Designing a minibinder against SinR

The binder covers a surface of helices and adjoining loops on SinR, an HTH-type transcriptional regulator from Clostridium. This surface mixes hydrophobic side chains with polar and acidic ones.

Target sequence: MENTQESFGSLIKYLRKQKGMSLKELSDITNLSCSYISRMETEERVNPTIYCIQKLMAALNIDISTIENLFPFSPEEKIKKDIDTIEDLLLNERYLFGQKEASISVKLSLRELIKILEEYVTKEACDREDETNILQQADNLKKEIRKSI

The starting binder has 71 residues and three helices: GLTREERAARYKELLDETERTLGRDSLEYLDIRFYHRMALKNIGRATMAEVRADFLAGVEAYDRVEAAAAQ

Predicted starting complex, target first:
């Protein structure tokens, strides 16, 4: 147990496989991409946010006390070589938006806007409510950027 | 690698830097505070109850930001 449970990632992999879950199934429950989960399980991503930890713990029914020794200090996040989804890139990478480094709150708002746009562009028929949703989320993003000043 | 004490010191450095650059209310600060508290717990300088409190404060902050983004 100790060697296979040295990190949060190894625990996630163990429990996912024990429950017979695919990466896709866990991805659907958590709204994290298969690529992101896979890289966390292989320890290529070692500094998960509280958001990601909470989603994975809820999906796998893990209490915080179970992971008490699983977060030793980890090195800086490694540079990714594989193709990520745009949602993962928006959440997990460092970048400039509005000429400033995007905060996590700005990243979450951008991800939500991109999800809405993705749905809109793949939809056969759109109406005014679809357009209103896009504008509403753009306004939410505008508010988030103004708070980060 | 690092000893447990060295890990706690490294997280403290990150915590202080994040406070300076992004502020104590930032989600990044809350993430690092959680990791720092866990490191302190591992060397007997914090309790699991304190770790849980830092984690839950982070969850609440993320929930607020996620709800605002969905509006």
């Amino acid at each position: 147990m100790e060697n296979t449970q040295e990190s949060f990632g190894s625990l996630i992999k163990y429990l996912r496989k024990q429950k017979g879950m695919s990466l896709k199934e866990l991805s659907d429950i958590t709204n994290l991409s298969c690529s992101y989960i896979s890289r966390m399980e292989t320890e290529e991503r070692v500094n998960p946010t509280i958001y990601c930890i909470q989603k994975l713990m809820a999906a796998l029914n893990i209490d915080i006390s179970t992971i008490e020794n699983l977060f030793p200090f980890s090195p800086e996040e490694k540079i990714k070589k594989d193709i990520d989804t745009i949602e993962d890139l928006l959440l997990n990478e460092r970048y400039l938006f509005g000429q400033k480094e995007a905060s996590i709150s700005v990243k979450l708002s951008l991800r939500e806007l991109i999800k809405i746009l993705e749905e809109y562009v793949t939809k056969e028929a759109c109406d005014r409510e679809d357009e209103t949703n896009i504008l509403q989320q753009a306004d939410n993003l505008k508010k988030e950027i103004r708070k980060s000043i | 690698g690092l000893t447990r004490e060295e890990r706690a010191a490294r997280y403290k450095e990150l915590l202080d830097e994040t406070e300076r650059t992004l502020g104590r209310d930032s989600l990044e600060y809350l993430d690092i505070r959680f990791y720092h508290r866990m490191a302190l717990k591992n060397i007997g300088r914090a309790t699991m109850a304190e770790v849980r409190a830092d984690f839950l404060a982070g969850v609440e902050a993320y929930d607020r930001v996620e709800a605002a983004a969905a509006q």

All structures and binding outcomes here are computed predictions, untested by experiment. Each trial alters the working design, the best binder so far, and is compared with it. Residues belong to the binder unless identified as the target's.

Trial 1. In the presence of N42->Q, R52->K and A61->F, predicted binding appears enhanced. On helix 2, N42 only grazes target E68 and N69, whereas the longer glutamine hydrogen-bonds to the backbone of target F71. On helix 3, K52 stays against target I64 but loses the arginine's salt bridge to target D63, and F61 makes no lasting contact. Glutamine's reach may explain the gain, though it is not tested alone. All three replacements enter the working design.

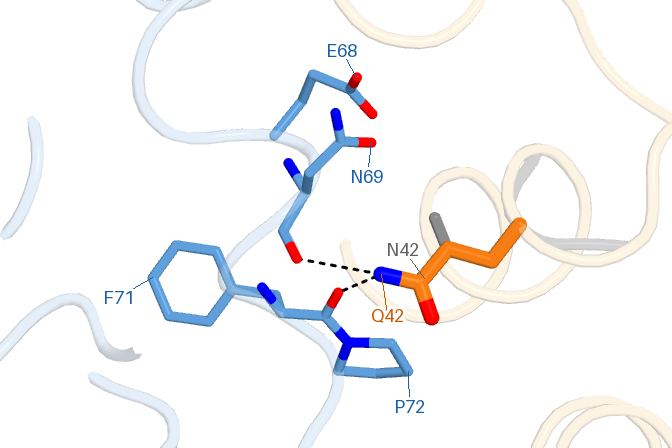
N42->Q near target E68, N69 and F71, with the old side chain gray, the new one orange and target residues blue. Here and below, any dashes link polar atoms that lie close in one sampled model; the description keeps to bonds found in a majority of the models.

Trial 2. Swap in L2->Y, L27->F and D31->I, and the design ends up a much weaker predicted binder. D31, on helix 2, rests against target T49 and hydrogen-bonds to the backbone of target I50. Isoleucine touches that I50, but its side chain cannot hydrogen-bond, and Y35 also loses its bond to the backbone of target P48. These losses plausibly outweigh Y2's new contacts with target P75 and E76. The working design stands.

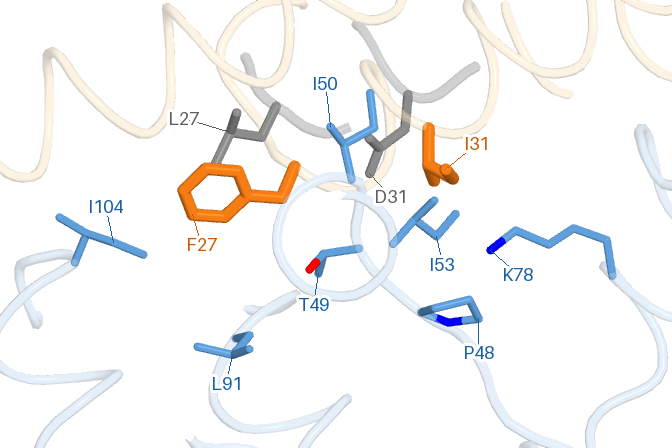
D31->I and L27->F, with target P48, T49 and I50.

Trial 3. Against the target, Y11->F, E28->I and D54->N make for a worse binder in the model. Without its hydroxyl, residue 11 on helix 1 loses hydrogen bonds to target N47 and the backbone of target F73, although the ring stays against the loop. Neither I28 nor N54 holds a target contact. Blame cannot be assigned among the three, and the set is dropped.

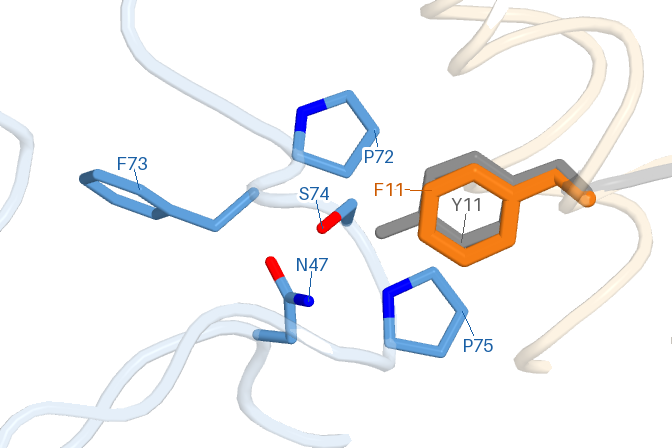
Y11->F beside target N47, P72, F73 and P75.

Trial 4. Together, D25->E, G58->P and Y62->Q push predicted binding downward. On helix 3, Q62 keeps the tyrosine's contact with target Y51 and P58 settles against target I50, but the binder shifts and Y35 loses its bond to the backbone of target P48. Proline may distort the helix, and glutamine offers less hydrophobic surface than a ring. None is kept.

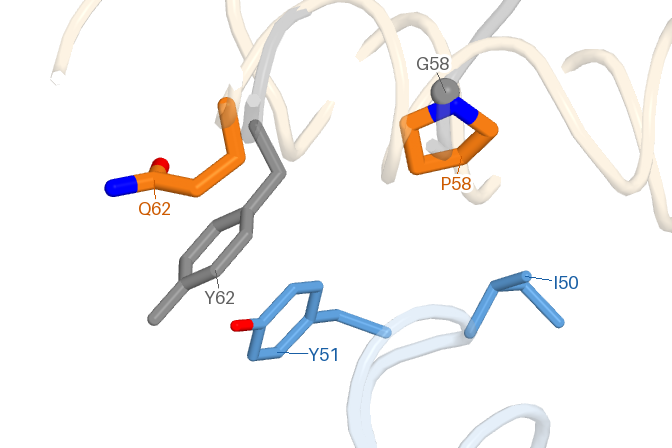
Y62->Q and G58->P beside target I50 and Y51.

Trial 5. With Y35->W, K41->R and K52->F applied, binding is expected to be greatly reduced. Tryptophan, in the middle of helix 2, still meets target N47 and P48, but loses tyrosine's backbone hydrogen bond and its contact with target F71. R41 preserves the salt bridge to target E68, and F52 the contact with target I64, so suspicion falls mainly on position 35. The working design is unchanged.

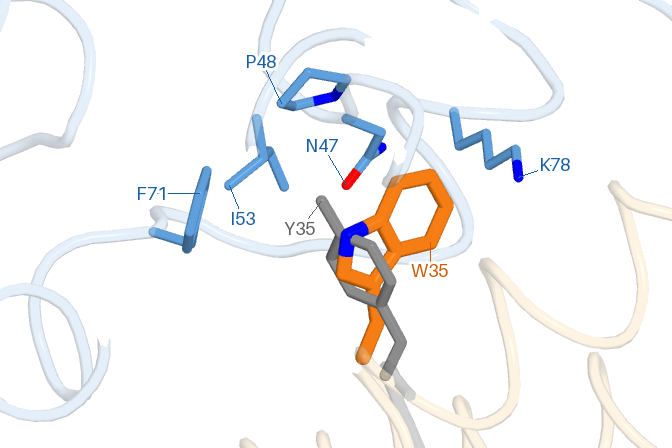
Y35->W among target N47, P48 and F71.

Trial 6. The variant with E28->T, Y35->Q, F55->H and Y62->E, modelled with the target, is seemingly a far weaker binder. It cannot be placed reliably, so its contacts are unknown. In the working design, F55 on helix 3 lies among target I50, I53, Q54, M57 and I64, a largely hydrophobic patch. Making this position and both tyrosine positions more polar probably sacrifices nonpolar burial. The variant is discarded.

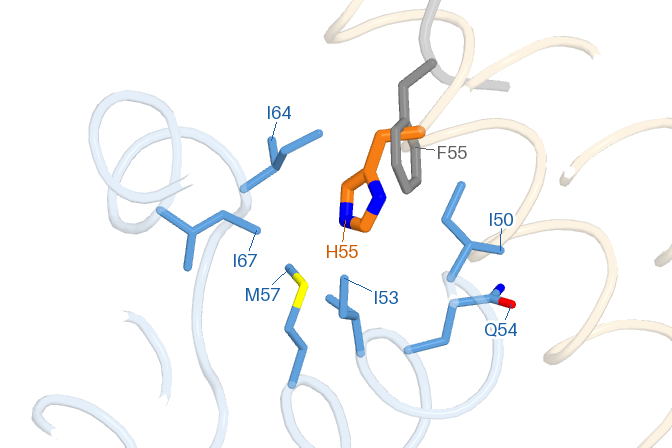
F55->H with target I50, I53, Q54, M57 and I64.

Trial 7. In the presence of Y11->F and L27->E, modelled binding appears enhanced. F11 again gives up the hydroxyl's hydrogen bonds while staying against target P75, and E27 merely brushes target T49. Elsewhere, R7 gains a bond to the backbone of target F71, and M38 meets target E68. Both replacements are carried forward. The setback in trial 3 therefore probably involves the companions of Y11->F, even though they make no lasting target contact.

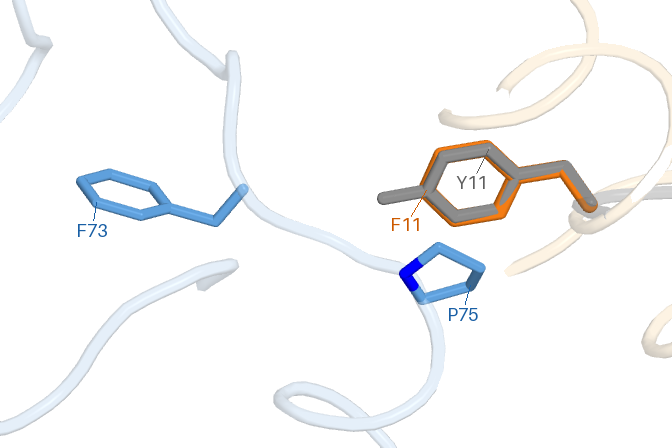
Y11->F next to target F73 and P75.

Trial 8. Swap in D31->N, Y35->F, K41->Y and Q42->N, and predicted binding ends up weaker. N31 retains the bond to the backbone of target I50, but other polar links along helix 2 disappear. F35 has no hydroxyl for the backbone of target P48, Y41 has no charge for target E68, and the shorter N42 no longer reaches the target backbone. Any of these could contribute, and none is adopted.

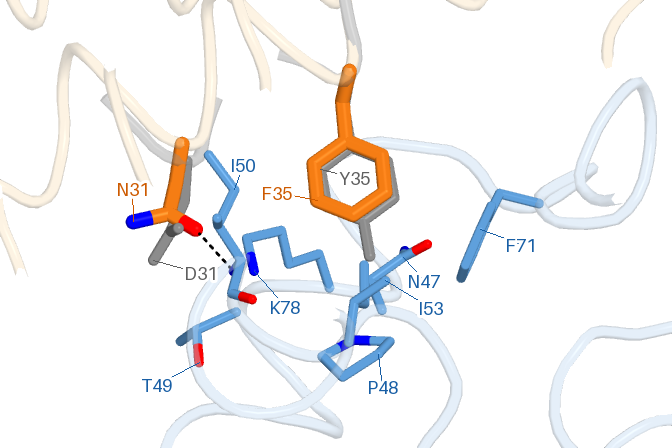
Y35->F and D31->N with target N47, P48, T49 and I50.

Trial 9. Against the target, L30->Y and I32->A make for a worse predicted binder. Both sit on helix 2, where position 30 skims target I50 and position 32 stays out of steady contact, before and after. F11 gains loop contacts while R7 loses its bond to the backbone of target F71, but the replaced residues' own contacts do not explain the decline. The working design stays.

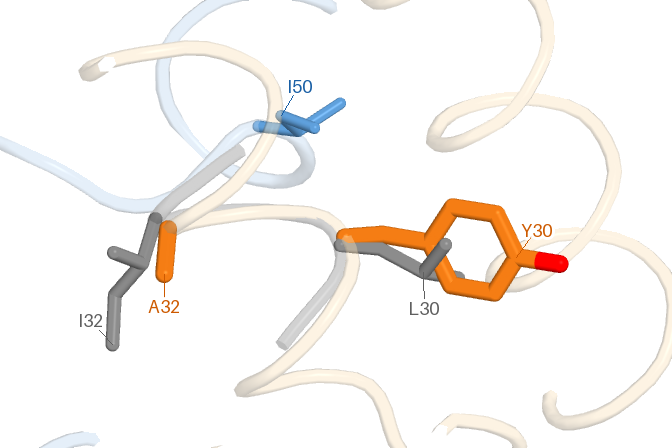
L30->Y and I32->A, shown with target I50.

Trial 10. As a group, L30->Y, I32->A and D63->E push computed binding downward. On helix 3, E63 only grazes target Q54, just as the aspartate does. As in trial 9, K41 sits less snugly against target E68. Lengthening this peripheral acid does not rescue the other two replacements, and the set is left behind.

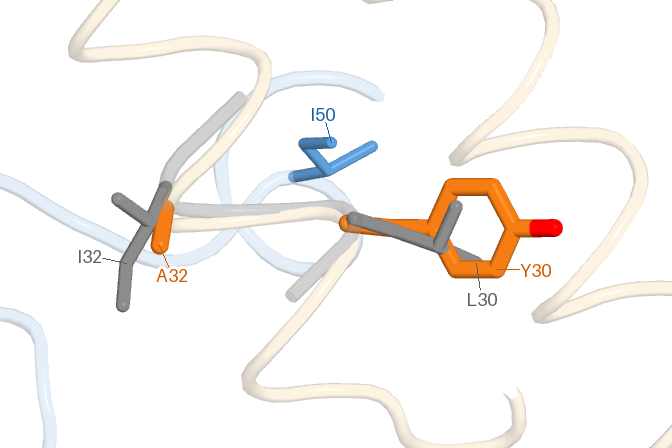
L30->Y and I32->A in this variant, again with target I50.

Trial 11. With Y35->L, M38->K and K52->M applied, binding is predicted to fall sharply. No dependable arrangement of the complex emerges. Leucine cannot reproduce Y35's bond to the backbone of target P48, and lysine puts a charge where M38 lies against target E68 and F71. Despite the nearby acid, that spot may prefer a nonpolar side chain. Nothing is retained.

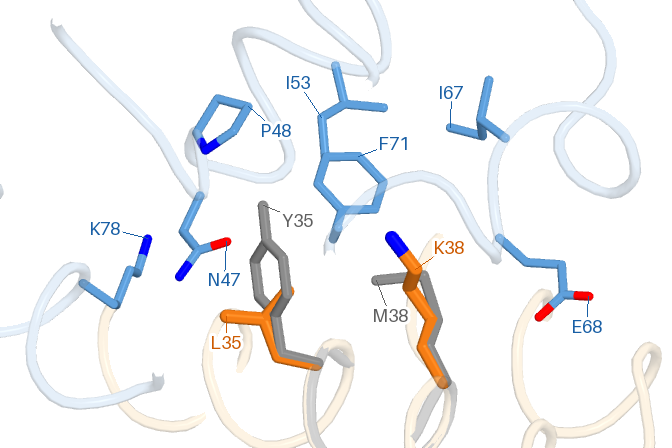
Y35->L and M38->K overlaid on the working design's pose, near target P48, E68 and F71.

Trial 12. The variant with Y35->W, V51->I, F55->W and G58->L, modelled in the complex, is seemingly a much weaker binder. W35 trades tyrosine's bond to target P48 for contacts that include target I50 and I53. W55 loses target I53, L58 presses against target I50, and D31 loses its hold on target T49 and I50. The added bulk plausibly crowds out the backbone hydrogen bonds. The working design remains.

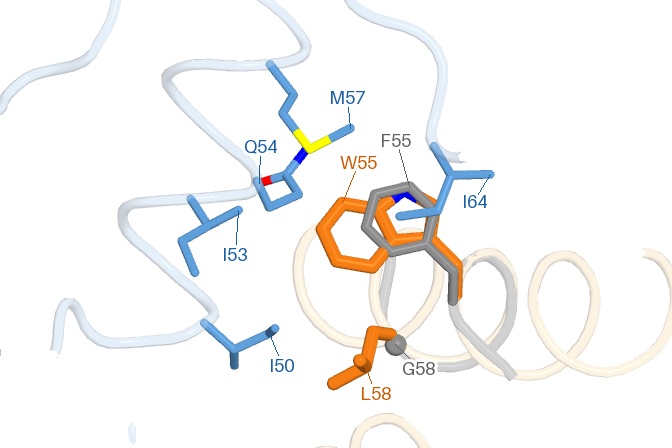
F55->W and G58->L among target I50, I53, M57 and I64.

Trial 13. In the presence of R10->Y, E27->L, L30->Y and I32->A, predicted binding appears enhanced. On helix 1, Y10 gives up arginine's salt bridge to target E76 and lies against target S74 and P75; aromatic rings often suit proline. R7 gains a salt bridge to target E77, and F11 moves onto target P72 and F73. L27 has no lasting contact. Since L30->Y and I32->A lose ground by themselves, the rescue points to R10->Y, E27->L or both. All four join the working design.

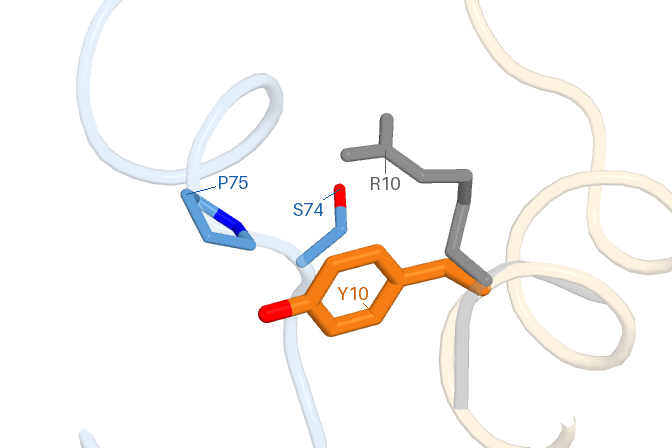
R10->Y beside target S74 and P75.

Trial 14. Swap in L2->N, D31->E, K52->D and Y62->M, and the binder ends up far weaker in the prediction. Near the N-terminus, N2 loses leucine's contacts with target E76 and E77. E31 keeps the bond to target I50, and M62 still meets target I50 and Y51, yet the binder shifts and R7 loses its links to target P72 and E77. Preserving local contacts may not suffice when the whole binder moves. The set is dropped.

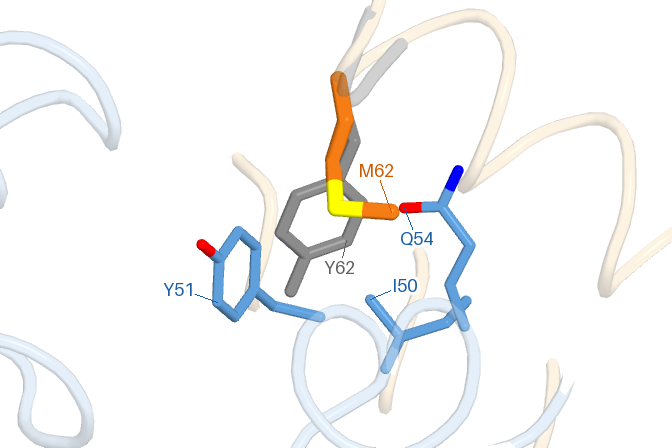
Y62->M with target I50, Y51 and Q54.

Trial 15. Against the target, L2->W, Y30->N, D31->M and K41->Q make for a far worse predicted binder. Its placement is too uncertain for contacts to be read. Methionine is a poor substitute for D31 in bonding to the backbone of target I50, and neutral glutamine cannot form K41's salt bridge with target E68, so both are plausible causes. None is carried forward.

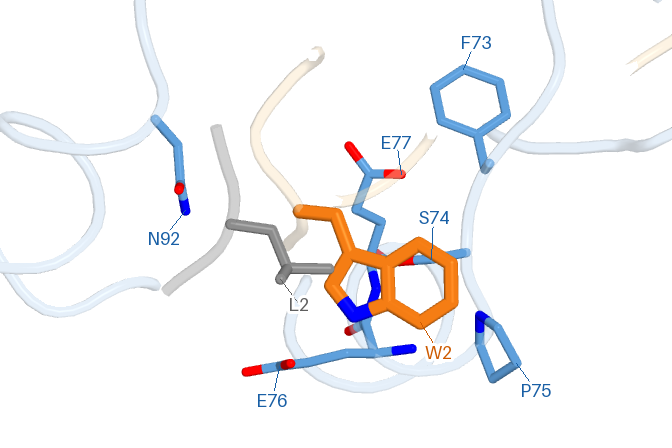
L2->W overlaid on the working design's pose, near target P75, E76 and E77.

Trial 16. Taken together, F11->Y, F34->Q, K41->I and D63->M push predicted binding steeply downward. Again the model finds no trustworthy placement. In the working design, F34 on helix 2 nestles among target I50, I53, I64 and F71, where a polar amide would probably fit poorly. Isoleucine at 41 also removes the charge facing target E68. The working design holds.

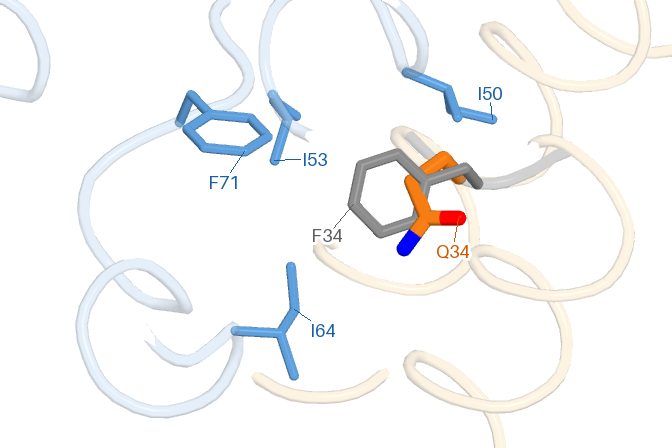
F34->Q overlaid on the working design's pose, among target I50, I53, I64 and F71.

Trial 17. With G1->D and E66->D applied, predicted binding is roughly maintained. Residue 1 loses a glancing contact with target K80, residue 66 remains at the fringe of target Y51, and T3 picks up target E77. Both replacements lie at the rim of the interface, which may explain the indifference. Neither is adopted.

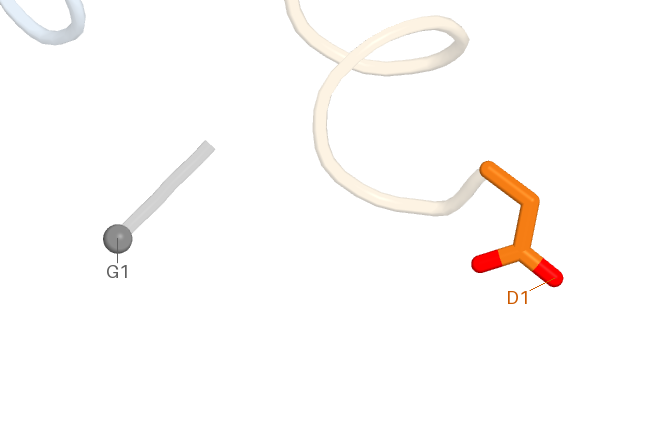
G1->D, with no target residue near enough to be drawn.

The best design overall comes from trial 13: GLTREERAAYFKELLDETERTLGRDSLEYYDARFYHRMALKQIGRATMAEVKADFLAGVEFYDRVEAAAAQ

It differs from the start by R10->Y, Y11->F, L30->Y, I32->A, N42->Q, R52->K and A61->F, with position 27 back at leucine. It is predicted to bind far better than the starting binder, and its interface is modelled with confidence.

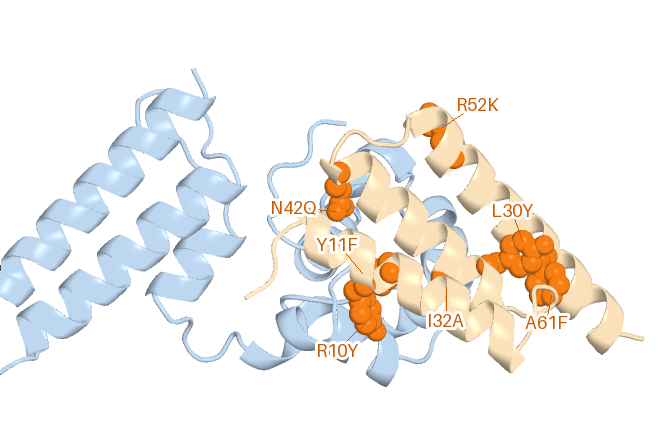
The final complex, with the target pale blue, the binder pale orange and side chains that differ from the start as orange spheres.

The predictions favor a hydrophobic center, with F34 and F55 covering target I50, I53 and I64, M38 against target F71, and Y62 against target I50 and Y51. Around it they favor polar side chains that reach the target's backbone: D31 for target I50, Y35 for target N47 and P48, and Q42 for target E68 and F71. The rings of Y10 and F11 cover the target loop from P72 to P75, while the positive charges of R7 and K41 pair with target E77 and E68, respectively.

The predictions disfavor polar residues or extra bulk in the center, proline within helix 3, and loss of the positive charge at 41. Every variant that replaces D31, Y35, F55 or Y62 fares worse, although always with other replacements alongside, so these preferences remain inferences. The favored binder keeps that close-fitting center and its backbone hydrogen bonds while extending its contacts along the neighboring target loop.